# A minibinder against an AAA domain-containing protein from Microbacterium

Target sequence: PFTSARPPRHIAAGGTPLPEYRATAHPATGGTADPRVILAATQTVRDLLATGTVTTPDGTRTLDPSDVAVIAPHVEQSALAAASLADLPDVFVGTINQAQGLQREAVVAIHPLLGHDVTERFALDLGRLCVALSRHRAHVTVITDERSPESLAEALREQPQHSTFALHAALLARLLGTT

Starting binder, 64 residues: SKFKKLKDDLEENPDDDPSDMFDIFADFMEENGGFDDDDFDNMSEEDEDEFADIMEIILLRLIR

The predicted pose of the binder on its target:
Amino acid sequence: PFTSARPPRHIAAGGTPLPEYRATAHPATGGTADPRVILAATQTVRDLLATGTVTTPDGTRTLDPSDVAVIAPHVEQSALAAASLADLPDVFVGTINQAQGLQREAVVAIHPLLGHDVTERFALDLGRLCVALSRHRAHVTVITDERSPESLAEALREQPQHSTFALHAALLARLLGTT
Amino acid sequence: SKFKKLKDDLEENPDDDPSDMFDIFADFMEENGGFDDDDFDNMSEEDEDEFADIMEIILLRLIR
Repeated sequence: PFTSARPPRHIAAGGTPLPEYRATAHPATGGTADPRVILAATQTVRDLLATGTVTTPDGTRTLDPSDVAVIAPHVEQSALAAASLADLPDVFVGTINQAQGLQREAVVAIHPLLGHDVTERFALDLGRLCVALSRHRAHVTVITDERSPESLAEALREQPQHSTFALHAALLARLLGTT
Repeated sequence: SKFKKLKDDLEENPDDDPSDMFDIFADFMEENGGFDDDDFDNMSEEDEDEFADIMEIILLRLIR
């Protein structure tokens, strides 16, 4: 059961409600095509479809493949994820540009930083993340790697006056700490 | 700059749900060329500064 002043919507996995936004961290060595990142994204899709339900004011129903999208910042990532999910063609897989106008109940978004050093393009990578976070109706999981929190912490220690490093680190910590 | 209007719109709605802010931002980016690496690589310094300001607005609301 749910309660809300606005039309409430949530996804549960195995009966456990998921937060609207979460992140999961995975071992990866960097690189945009790391197979562990692709597997984490596609396995998240399969886990959601295996036990996921979506609850709206009209009731609760099982998630279908057409309820789910994988959104990647790079074309190679989307191509690899689509190949891995070829048995589930109704799951949308694409880049942020290909997802323009898309809305799905659940979104699995690959984090644009993927554990590489925080660079001069940091604000642009946050913009990609923000757009990916706009494609869901009920839930988004951000796929990141285990190094991203430490990479941000190191960047902040080296440049403690950099305003967006602190805010992004707080955002990532919140997403990783949600239940 | 093209980001000024977006920044003003976000500031005028300080209590918006984070998903609404993401939708406003996404709609703006779609109208202005999308998110190709080339689009971001060719931004002027002024556009980059305003883009960073917008990211700070969004981030502050997500972590409050």

The site is largely helical, with the target's Leu124, Leu126, Val131, Leu167 and Leu171 offering nonpolar surface and its Arg121, Arg128, Arg135 and Arg174 supplying positive charge. The binder covers it with helices 2, 3 and 4 and the loop before helix 3. All structures and effects described here come from computation, and none has been checked by experiment.

Each variant is compared with the baseline, the best design up to that point. Changes are always in the binder.

## Helices 2 and 4

With p.Phe51Tyr, predicted affinity is about the same. The new hydroxyl allows a hydrogen bond to the backbone of target Ala123, and the ring stays against Ala123 and Leu124 but leaves Gly127. The gain and loss may offset each other.

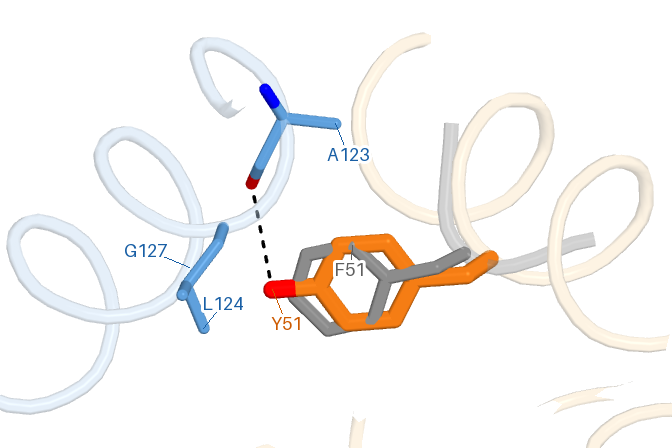
p.Phe51Tyr beside target Ala123, Leu124 and Gly127, with the old side chain gray, the new one orange and target residues blue. These views use one predicted model apiece and draw its polar contacts as dashes; the text counts only contacts that most of the models share.

Predicted affinity holds roughly level with p.Glu30Thr. Binder Glu30 lies against target Gln100, hydrogen-bonds to the Gly101 backbone and forms a salt bridge with Arg135. The short, neutral threonine only grazes Gln100, which suggests that these polar links add little net benefit.

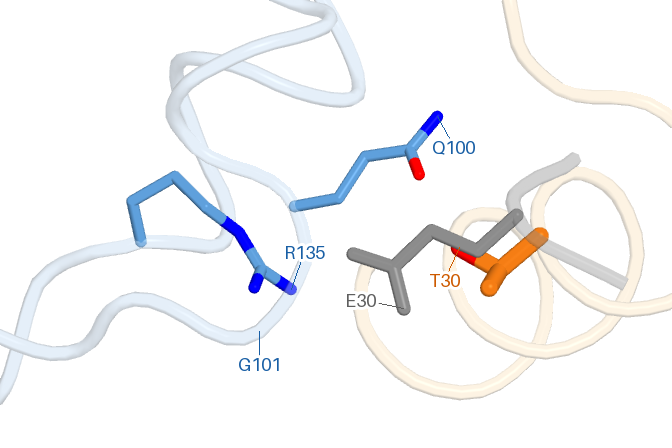
p.Glu30Thr with target Gln100, Gly101 and Arg135.

The change p.Leu59Glu lowers predicted affinity. Binder Leu59 rests against target Leu167, whereas the glutamate variant cannot be placed reliably, so its contacts are unknown. A likely penalty is the cost of stripping water from a charge on a nonpolar surface.

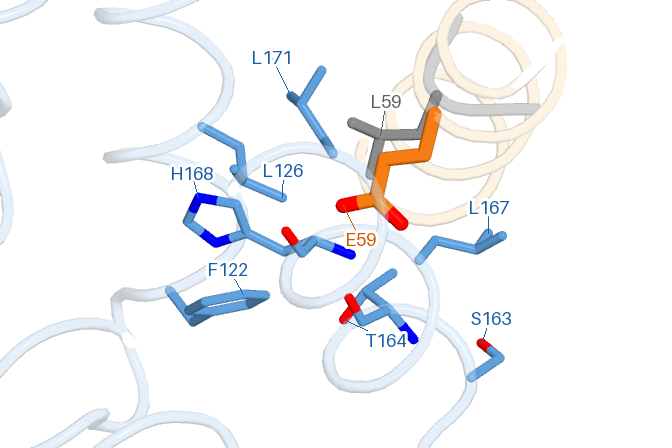
p.Leu59Glu overlaid on the earlier design's pose, near target Leu126, Leu167 and Leu171.

For p.Met55Leu, predicted affinity barely moves. Binder Met55 covers target Leu126, Gly127 and Cys130. Leucine is similarly nonpolar, but this variant's pose is too uncertain to say whether it covers the same patch.

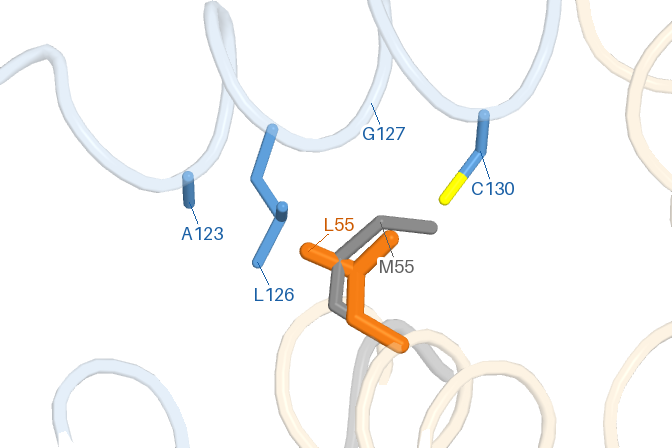
p.Met55Leu with target Ala123, Leu126, Gly127 and Cys130.

Predicted affinity is also essentially unchanged by p.Ala26Ser. Alanine's contact with target Val131 gives way to a hydrogen bond with Arg135, and binder Ser19 meets target Arg6. The exchange of nonpolar for polar contact appears even, and the starting design remains the baseline.

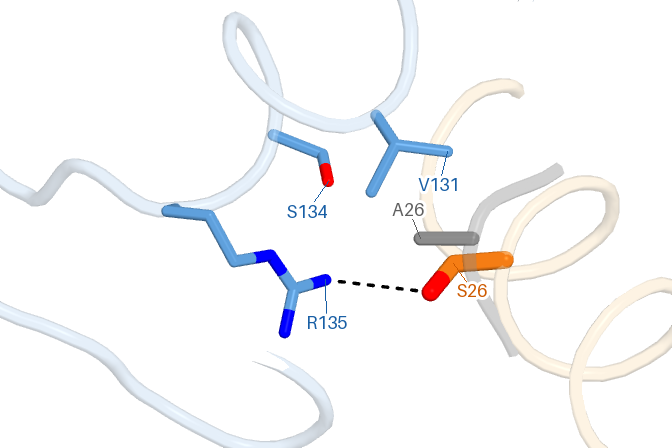
p.Ala26Ser with target Val131, Ser134 and Arg135.

## The binder's C-terminal end

With p.Ile63Leu, predicted affinity increases greatly. Both side chains meet target Ala170 and Leu171, with a backbone hydrogen bond to Arg174, and leucine also reaches Leu167. Nearby, binder Met55 gains target Ala123 and binder Leu59 gains target Thr164 and His168, while binder Glu56 leaves target Leu167. Leucine branches farther from the backbone and suits helices better than isoleucine, which may help helix 4 settle. This variant becomes the baseline.

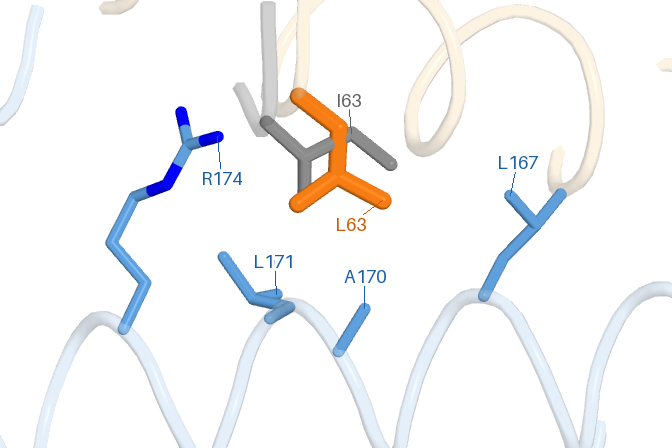
p.Ile63Leu with target Leu167, Ala170, Leu171 and Arg174.

Predicted affinity is higher with p.Leu62Phe. The ring keeps target Leu171 and trades Phe2 for Tyr21, giving up a backbone hydrogen bond to Arg174. Binder Glu56, Leu59 and Leu63 gain contact with target Leu167, Leu126 and Arg174, respectively. Binder Asp36 loses its hydrogen bond to target Asn97, and binder Met55 and Ile58 draw away from target Ala123 and Cys130. A broad aromatic face between the target's tyrosine and leucine plausibly outweighs these losses. The change joins the baseline.

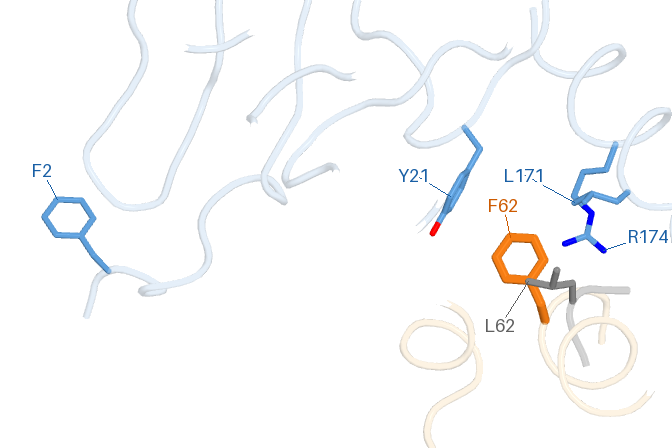
p.Leu62Phe with target Phe2, Tyr21, Leu171 and Arg174.

## The loop before helix 3

The change p.Asp36Thr leaves predicted affinity much as it is. In this baseline the aspartate only brushes target Asn97, and threonine does likewise, so there seems to be little at stake.

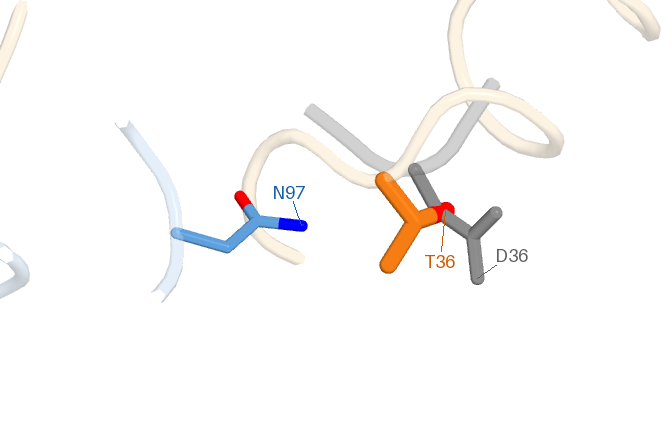
p.Asp36Thr beside target Asn97.

With p.Phe35Leu, predicted affinity again stays similar. Leucine keeps target Arg128 and Val131, loses Ile96 and Gly127, and picks up Leu124, while the backbone hydrogen bond shifts from Asn97 to Arg128. This patch apparently accepts either nonpolar shape. Neither loop change is kept.

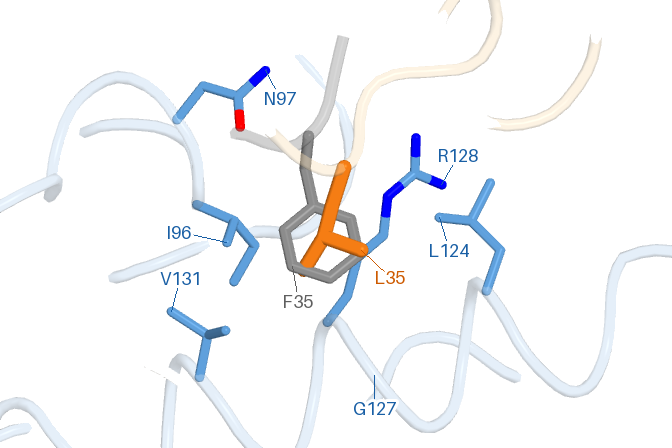
p.Phe35Leu with target Ile96, Asn97, Leu124, Gly127, Arg128 and Val131.

## Helix 4 and the neighboring helices

Predicted affinity decreases with the reversal p.Leu63Ile. Isoleucine retains target Ala170, Leu171 and the backbone bond to Arg174, and it touches Leu167, while close packing against Arg174 passes to binder Phe62. Since reaching Leu167 does not rescue isoleucine, leucine's advantage more likely lies in its shape or helix preference. Leucine stays.

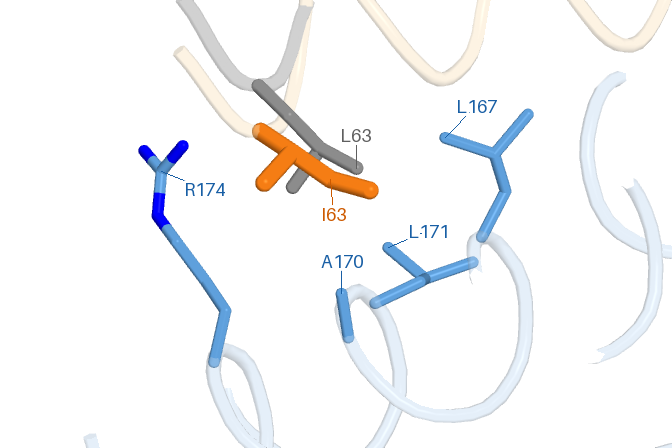
p.Leu63Ile with target Leu167, Ala170, Leu171 and Arg174.

For p.Leu59Val, predicted affinity is higher. Valine meets target Leu126 and Leu167 just as leucine does, while binder Phe51 leaves target Gly127 and binder Glu56 loses its hydrogen bond to target Ser163. These contacts do not explain the gain. Taken with the glutamate result, it suggests a nonpolar spot where a compact side chain fits more easily. Valine is carried into the baseline.

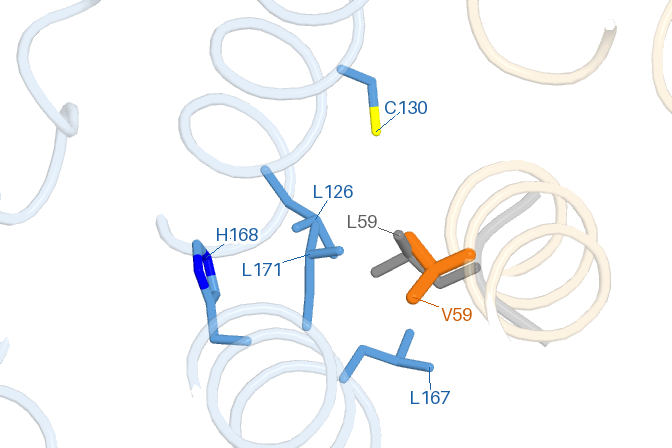
p.Leu59Val with target Leu126, Cys130, Leu167, His168 and Leu171.

On this baseline, p.Met55Leu makes no appreciable difference to predicted affinity. Leucine keeps methionine's contacts with target Leu126 and Gly127 and adds Ala123, while binder Phe51 loses target Leu124. The two side chains appear interchangeable, and methionine remains.

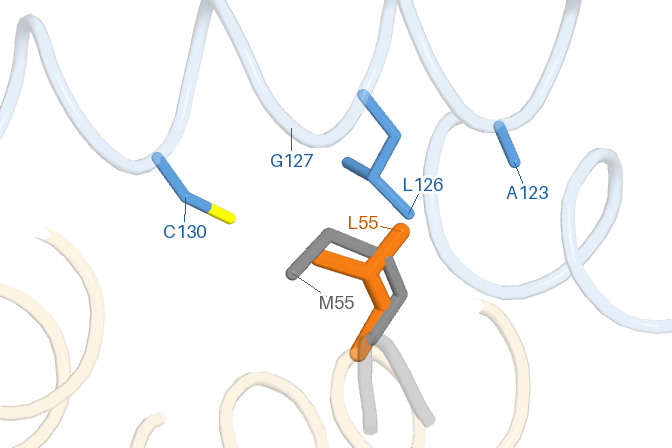
p.Met55Leu with target Ala123, Leu126, Gly127 and Cys130.

Predicted affinity is about level after p.Asp41Asn. Removing the charge reduces a salt bridge with target Arg121 to a glancing contact. Water competes for charged groups, which may be why the pair is worth so little.

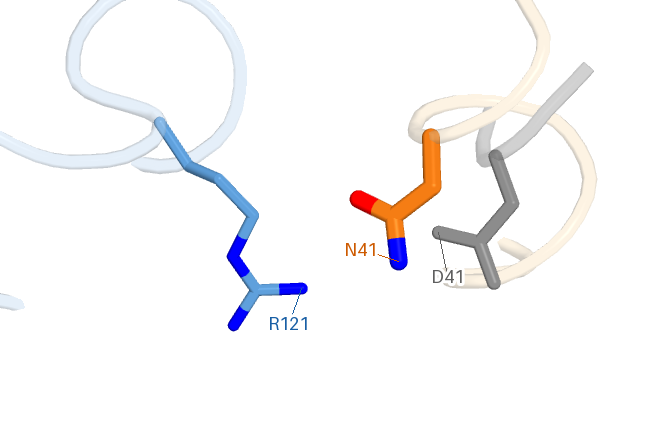
p.Asp41Asn beside target Arg121.

With p.Ile58Leu, predicted affinity decreases sharply. Isoleucine only skims target Cys130, whereas leucine sits against it. Binder Phe62 gains target Leu175, but binder Phe22 loses target Tyr21 and binder Leu63 loses target Leu171. The new shape may push these neighbors out of position, so the closer contact comes at a high price. Isoleucine is retained.

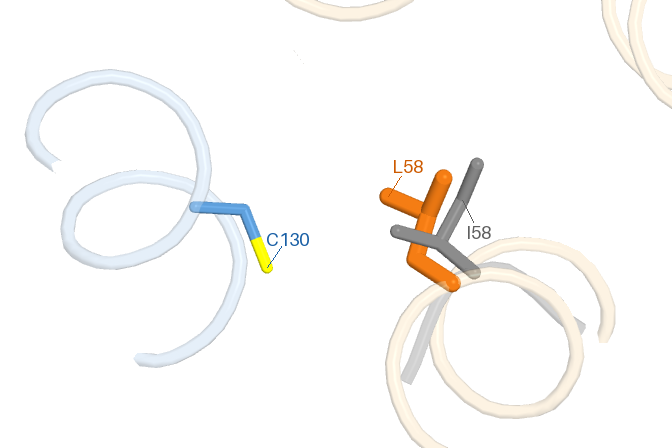
p.Ile58Leu beside target Cys130.

Predicted affinity is lower with p.Ala26Gln. Glutamine keeps target Val131, extends to Ser134 and Arg135, and hydrogen-bonds to the latter, while binder Phe40 gains target Arg121. The added contacts do not account for the decrease. Because the small serine is tolerated, crowding is a more plausible cause than polarity alone. Alanine stays.

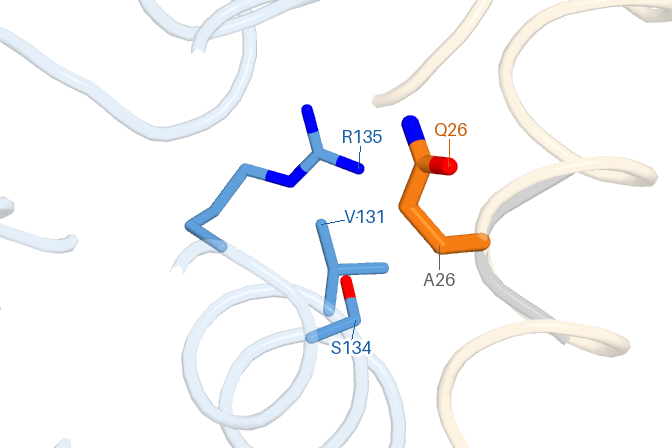
p.Ala26Gln with target Val131, Ser134 and Arg135.

## The whole interface

The best design carries p.Leu59Val + p.Leu62Phe + p.Ile63Leu. Its predicted affinity is much higher than that of the starting binder, and its interface is modelled with confidence.

Final binder: SKFKKLKDDLEENPDDDPSDMFDIFADFMEENGGFDDDDFDNMSEEDEDEFADIMEIIVLRFLR

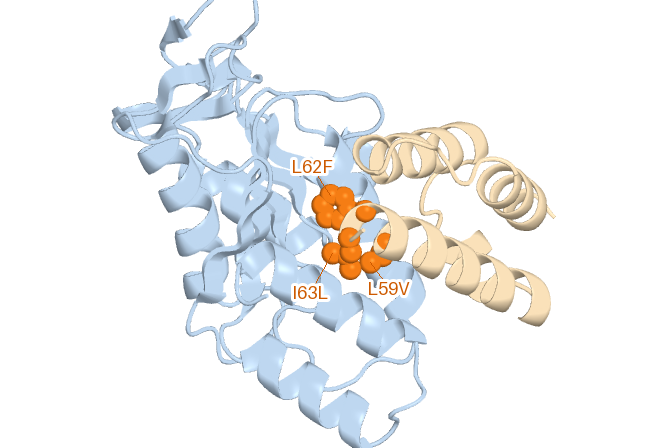
The final complex, with the target pale blue, the binder pale orange and side chains that differ from the start as orange spheres.

The predictions favor well-fitted nonpolar side chains along binder helix 4: a compact valine at 59 against target Leu126 and Leu167, phenylalanine at 62 against Tyr21 and Leu171, and leucine at 63 against Ala170, Leu171 and Arg174. Binder Phe22 and Phe25 cover the surface around target Cys130, and binder Phe40 and Leu60 meet target Leu124 and Leu167, though none of these four is varied.

Binder position 35 accepts phenylalanine or leucine, 51 phenylalanine or tyrosine, and 55 methionine or leucine. The acidic groups at 30, 36 and 41 each appear dispensable when replaced singly. The predictions favor keeping 26 small and 58 as isoleucine, and avoiding glutamine at 26, leucine at 58, glutamate at 59 and isoleucine at 63.